# Fitting a helical minibinder to a hydrophobic patch on a Flavobacteriales cell division protein

The chemical problem at this site was how to cover an uneven, oily surface with a small helical protein. Aromatic rings and leucines dominated the patch, leaving few polar groups to hold a partner in register. A binder had to match its shape with nonpolar side chains while keeping its own charges in water.

The target was a cell division protein from Flavobacteriales: MPKIEIITTINASLQRVFDLSRDIDLHQISMTKSKELAVGGRTSGLIEKGETVQWEGKHFGCYLTHTSLITEMNPPYYFVDEMTEGYFKYYRHDHYFTFKNEQCEMMDLINYEAPFGFLGKLFDAVLLNTHLTHLITQRNKVIKRKAENNEL

The starting design was a 66-residue minibinder: QKESPKTEFIKIMKKAAKAYLKELKESKKHADDDEKGDLKDLIKDVEEFIDILDKALEEEEEKESQ

Predicted structure:
Amino acid sequence: MPKIEIITTINASLQRVFDLSRDIDLHQISMTKSKELAVGGRTSGLIEKGETVQWEGKHFGCYLTHTSLITEMNPPYYFVDEMTEGYFKYYRHDHYFTFKNEQCEMMDLINYEAPFGFLGKLFDAVLLNTHLTHLITQRNKVIKRKAENNEL
Amino acid sequence: QKESPKTEFIKIMKKAAKAYLKELKESKKHADDDEKGDLKDLIKDVEEFIDILDKALEEEEEKESQ
């Protein structure tokens, strides 16, 4: 079972939602509270399989970095990013896109573990899971808004 | 002056827990009676977690000074 599972229904094509979900520029513009910046690897455009992006974001009053590698991609159906540098013991985010009932259904499955054994497990139970769930929910609201409101 | 990765992460967790505690205490001031009980329990849990982090940090800093 993934630690986080979020399903978002978006009135847009599979291809459009898929591309917005891997759009580095959109992510930076949309994450105003955490001030996410692409500071290494690929820093703009649509990230591809085998590429990395290093994110710097403000979390809990700290600027933290997290480097993601796109390990799998099958357009427009799914892609996977996995952490290569960061604070987790591991972090994997599976992105699935299906067309159902004339809409795109975007499913985010996230599996991760905080480091340092019991301390990390307790941190996760107390606040980390809730914080990450909120971040992905906010990301998905931006993707939905952009996908549904942007004219061709 | 380089600290261990574990010490660094404990400090991050402590900072996060303190920020969360502040949010919970503020929410409690505006909560109705039903919500106040749940928030009181959560505040207690976060305070206990901070105490655990404080002890872990002291232990790690003691190891690093040897």

All structures and binding effects described here were computed, and none was measured.

On the target, the site combined helical residues (L119, L122, F123, V126), strand residues (C62, L64) and loop residues (F60, G61, Y87, P115, F116, L127). The binder's helix 1 ran across it from F116 to L127, while helix 2 covered the helical part. Each mutant was compared with the parent, meaning the best design up to that point. Mutations always refer to the binder.

## The phenylalanines and their neighbours

The first mutant combined F49→M and I52→K in helix 2, and it gave a large predicted loss. In the parent, F49 lay against the target's L122, F123 and V126, while I52 grazed L119 and L122. The mutant could not be placed reliably on the target, so there were no new contacts to inspect. Trading a rigid ring for a flexible chain may have loosened the fit, and lysine brought a charge close to leucines, but the pair could not be separated.

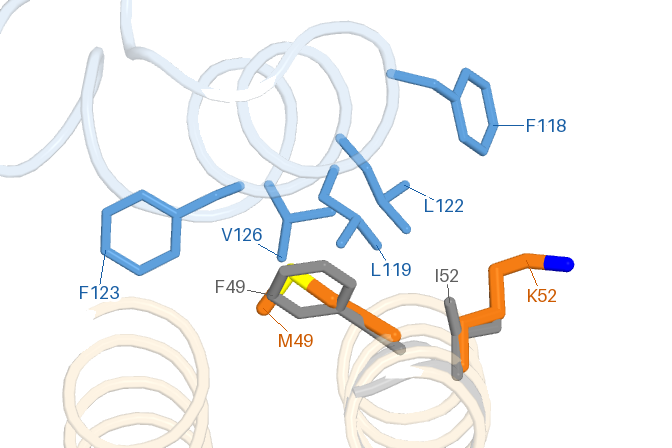
F49→M and I52→K are shown near the target's L119, L122, F123 and V126, with old side chains in gray, new ones in orange and target residues in blue. The close-ups each come from a single predicted structure, whose polar contacts are dashed; a bond that most other predictions lack is treated as absent in the text.

In helix 1, F9→L with A17→E also produced a large predicted loss. F9 had nestled among the target's Y87, P115, F116 and F123, and A17 had only brushed L127. Again, no trustworthy binding arrangement emerged. Leucine lacks the flat face that suits aromatic rings and proline, and glutamate is costly to shield from water, so either mutation could have been responsible.

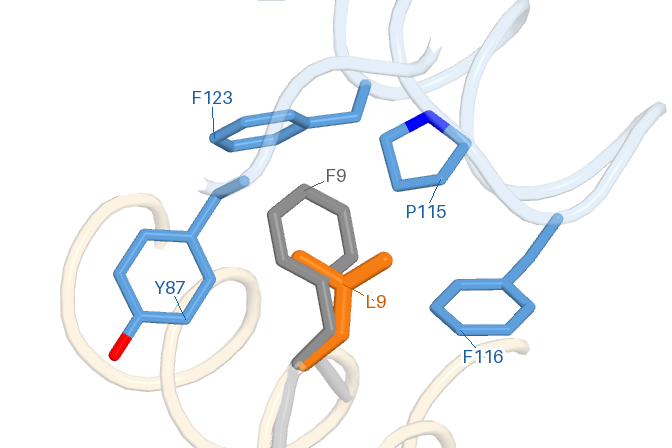
F9→L is laid onto the parent's pose, beside the target's Y87, P115, F116 and F123.

P5→S, near the start of helix 1, came out as a predicted loss. Both proline and serine made only glancing contact with the target's F116, so the contacts did not explain the result. Proline restricts the backbone and often suits the first turn of a helix, which may have mattered here.

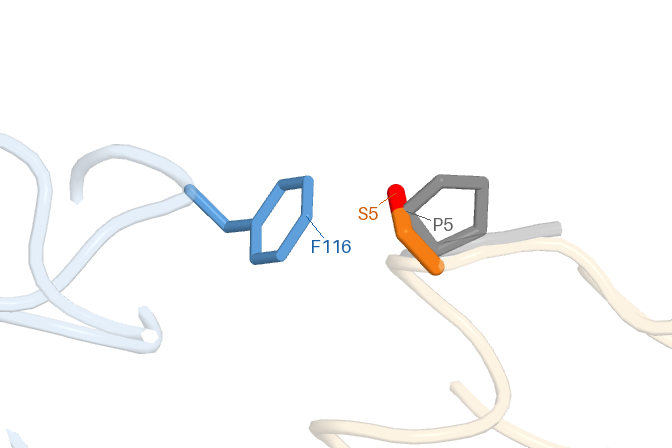
P5→S is shown next to the target's F116.

Pairing F9→Y with K15→Y left predicted binding essentially unchanged. Y9 kept the phenylalanine's contacts with the target's Y87, P115, F116 and F123, and added a hydrogen bond to the backbone of Y87. Y15 spread over the target's F60, G61 and C62, where lysine had rested on C62. The extra contacts brought no net benefit, and the starting design remained the parent.

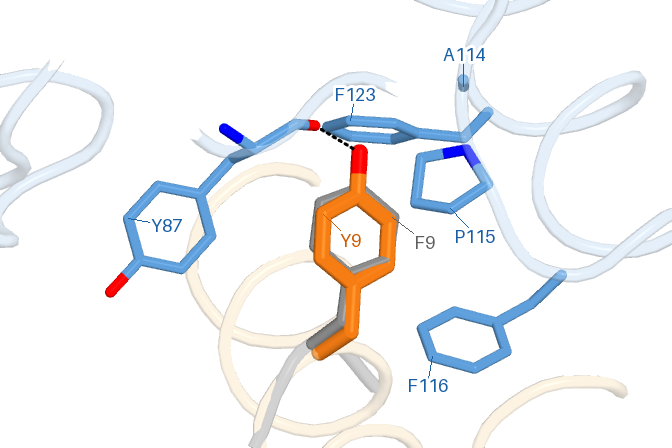
F9→Y is shown among the target's Y87, A114, P115, F116 and F123.

## Along helix 2

D41→G made no appreciable difference to predicted binding. Neither residue had a persistent contact with the target, which probably explained the indifference. Glycine usually destabilizes helices, however, so a neutral binding result was no assurance about the fold.

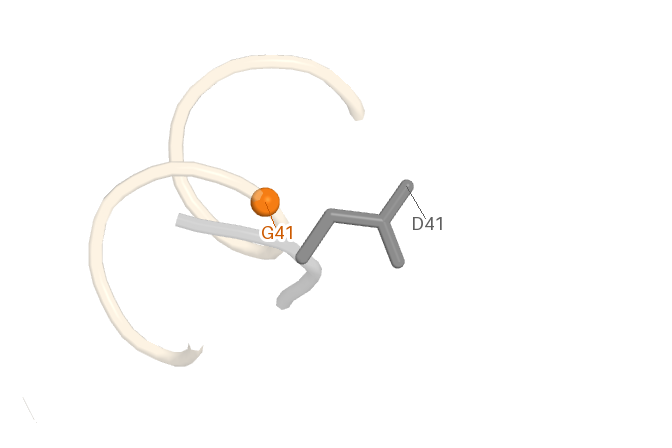
D41→G is shown with no target residue close enough to be drawn.

A large predicted loss followed from I52→Y alone. Isoleucine had lightly touched the target's L119 and L122, whereas tyrosine pressed against both and reached F118 as well. The contacts looked richer and offered no direct explanation. One possibility was that the bulky ring disturbed how helix 2 sat against the target.

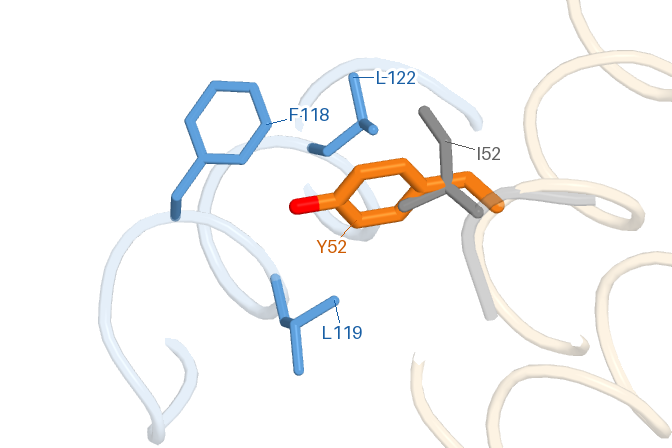
I52→Y is shown beside the target's F118, L119 and L122.

The combination of F49→H and I52→M was another large predicted loss. The parent's contacts from F49 to the target's L122, F123 and V126 had no counterpart to examine, because the mutant's placement was too uncertain. Histidine retains a ring, but it is smaller and has polar nitrogens that this surface could hardly satisfy. That was a plausible cause, although methionine also changed the shape at position 52.

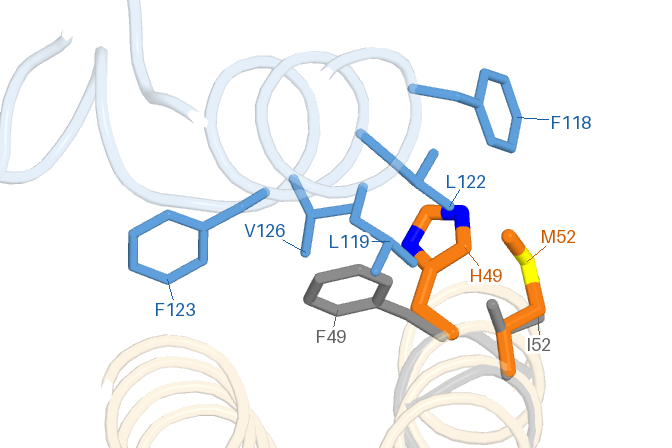
F49→H and I52→M are laid onto the parent's pose, near the target's F118, L119, L122, F123 and V126.

## Helix 1, from the target's Y87 to L127

F9→Y, this time on its own, delivered a predicted gain and became the new parent. Tyrosine contacted the same target residues as phenylalanine had: Y87, P115, F116 and F123. The hydrogen bond to the Y87 backbone was absent from this model, though it appeared in other models containing Y9. The hydroxyl may therefore have offered a polar anchor while the ring preserved the fit, but that explanation was tentative. The comparison also suggested that K15→Y had cancelled the benefit in the earlier double mutant.

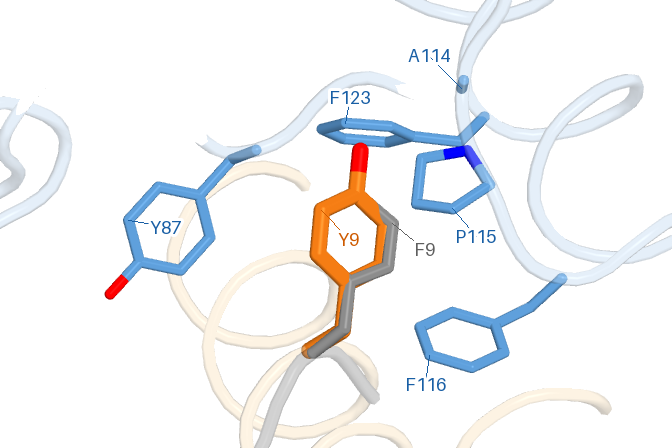
The single mutation F9→Y is shown with the target's Y87, A114, P115, F116 and F123.

On the Y9 parent, E8→Q together with A17→I resulted in a predicted loss. E8 had only a marginal contact with the target's Y87 in this parent, and glutamine kept no steady contact at all. I17 reached the target's F123, V126 and L127, where alanine had just skimmed L127. Elsewhere, the binder's K15 gained packing and a backbone hydrogen bond at the target's G61, and Y20 reached V126, but A16 lost L127. This rearrangement hinted that the branched isoleucine had nudged the helix, though the glutamine could also have contributed.

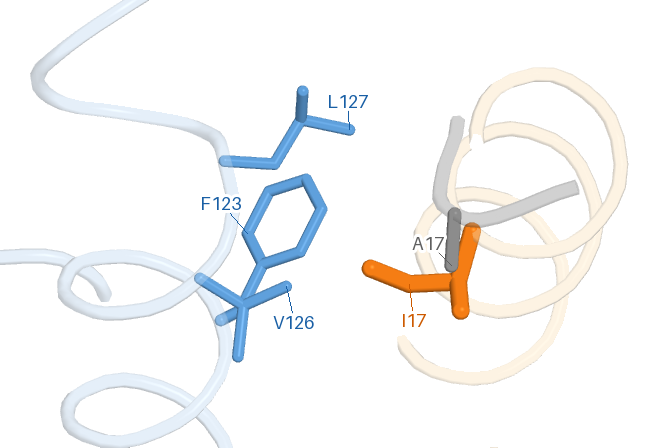
A17→I is shown against the target's F123, V126 and L127.

With I12→F and Y20→R, the outcome was a predicted gain, and both mutations were carried forward. In the parent, I12 had leaned on the target's Y87. Phenylalanine kept that contact and extended to F60, C62, L64 and F123, bridging the strand, loop and helical parts of the site. R20 rested on the target's L127 as tyrosine had, presumably through its aliphatic stem. Better filling of a hydrophobic hollow by F12 was the natural interpretation, but neither mutation was tested alone.

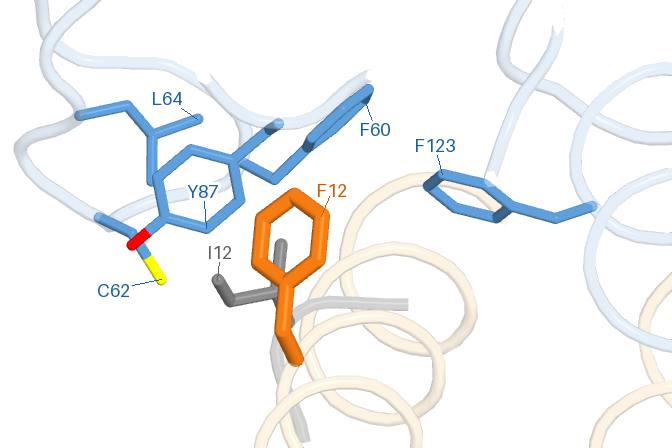
I12→F is shown among the target's F60, C62, L64, Y87 and F123.

Predicted binding held about level after A17→G, so the parent with Y9, F12 and R20 was retained. Glycine, like alanine, barely reached the target's L127, and the binder's F49 picked up a contact with that leucine. The methyl group at position 17 apparently contributed little. Both larger residues tried there had been in losing mutants, though each had a companion mutation.

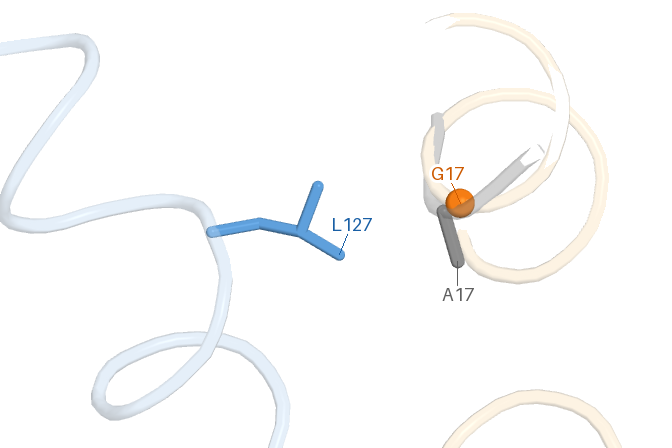
A17→G is shown near the target's L127.

## Helix 2 and the faces around the target's F123

E61→K, toward the end of helix 2, yielded neither a predicted gain nor a loss. Neither glutamate nor lysine formed a lasting contact with the target. Even a charge reversal was tolerated, as might be expected away from the interface.

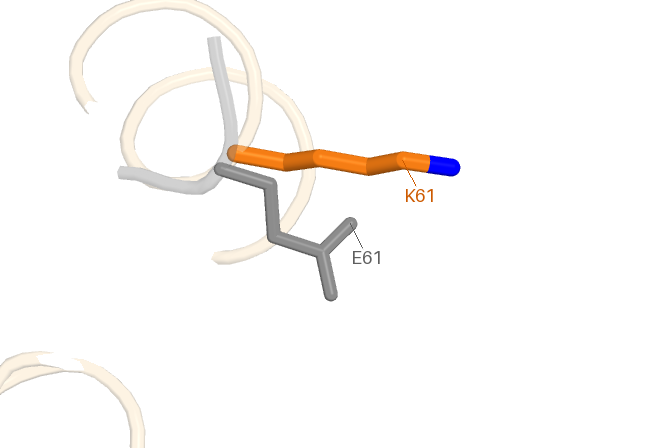
E61→K is shown with no target residue near enough to appear.

Introducing A16→Y and F49→L led to a predicted loss. Y16 kept alanine's contacts with the target's F60 and F123, and it both touched and hydrogen-bonded to H131. L49 retained the target's L122, F123 and V126 and also contacted L127. However, the binder's F12 lost its contact with F60. The tyrosine may have crowded F12 away from that ring, or leucine may have filled the space at position 49 less well. Either way, the new hydrogen bond did not compensate.

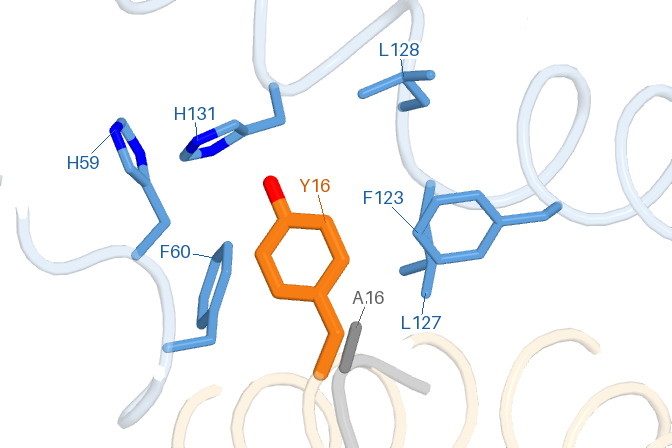
A16→Y is shown with the target's H59, F60, F123, L127 and H131.

For A16→K with R20→Y, the predicted loss was large. In the parent, A16 sat against the target's F60 and F123, and R20 against L127, but the mutant gave no dependable model of the complex. Tyrosine at position 20 had been compatible with earlier parents, which made lysine the stronger suspect. A long, charged side chain would be a poor match for a spot where a methyl group met phenyl rings.

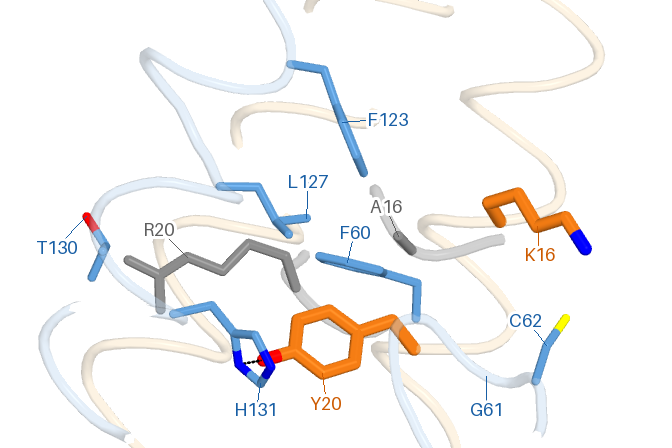
A16→K and R20→Y are shown near the target's F60, C62, F123, L127 and H131.

The double mutation Y9→L and F49→L incurred a large predicted loss. L9 still touched the target's Y87 and F116, but it gave up P115, F123 and the hydrogen bond to the Y87 backbone. L49 kept L122 and F123 while losing V126. The effects spread along the binder: I10 left the target's L119, and F12 left Y87 and F123. New contacts from F12 to H59, M13 to F116 and L53 to L119 suggested a shifted binder. Hydrophobicity alone seemed insufficient to replace the pair of rings, whose size and shape probably helped set the orientation.

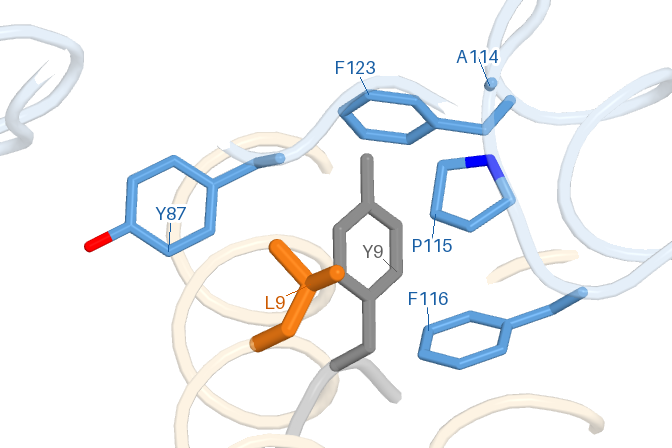
Y9→L is shown among the target's Y87, A114, P115, F116 and F123.

M13→R in helix 1 with L53→V in helix 2 brought a large predicted loss. M13 had lain against the target's L119 and F123, while L53 made only slight contact with L119. The mutant's position on the target could not be established with confidence. Burying arginine in the middle of the patch was a likely problem, although the shorter valine, which is less favourable in helices, might also have weakened the binder's own packing.

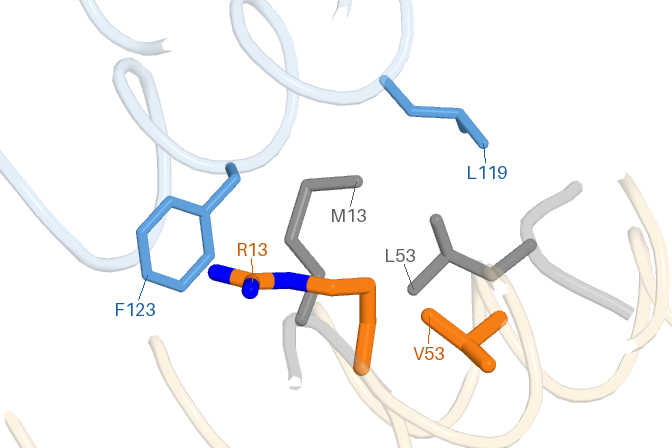
M13→R and L53→V are shown beside the target's L119 and F123.

## The whole interface

The best design carried F9→Y, I12→F and Y20→R. It represented a large predicted gain over the start, and its interface was modelled with confidence.

Its sequence was: QKESPKTEYIKFMKKAAKARLKELKESKKHADDDEKGDLKDLIKDVEEFIDILDKALEEEEEKESQ

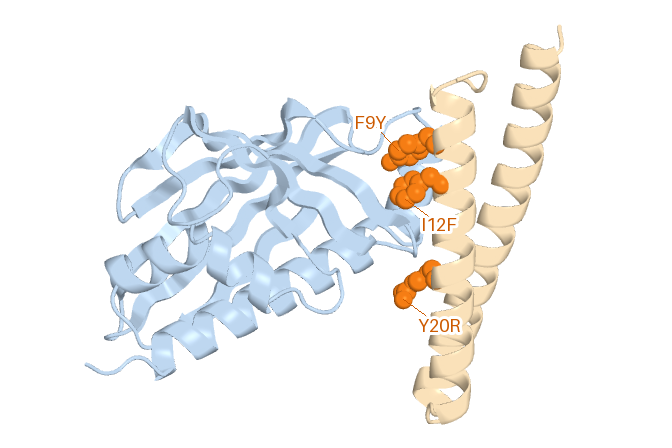
The final complex is shown with the target in pale blue, the binder in pale orange and the side chains that differ from the start as orange spheres.

The predictions favored a core of aromatic and other nonpolar side chains around the target's F123. On the binder, that meant tyrosine at position 9 against Y87, P115 and F116, with a hydroxyl able to reach the Y87 backbone. Phenylalanine at position 12 spanned F60, C62, L64 and Y87, and phenylalanine at 49 covered L122, F123 and V126. Nonpolar M13 lay between L119 and F123. The evidence for positions 12, 13 and 49 came only from paired mutations.

Around that core, the predictions favored small residues at binder positions 16 and 17, proline over serine at 5, and isoleucine over tyrosine at 52. I10 and A56 covered the target's L119. Long, charged side chains fitted at the rim, with K6 on the target's F116, K15 on C62 and the G61 backbone, and R20 on L127. The predicted losses argued against putting charge into the oily centre, replacing the aromatic rings with smaller or more flexible groups, or adding bulk at close-fitting edges simply to make more contacts.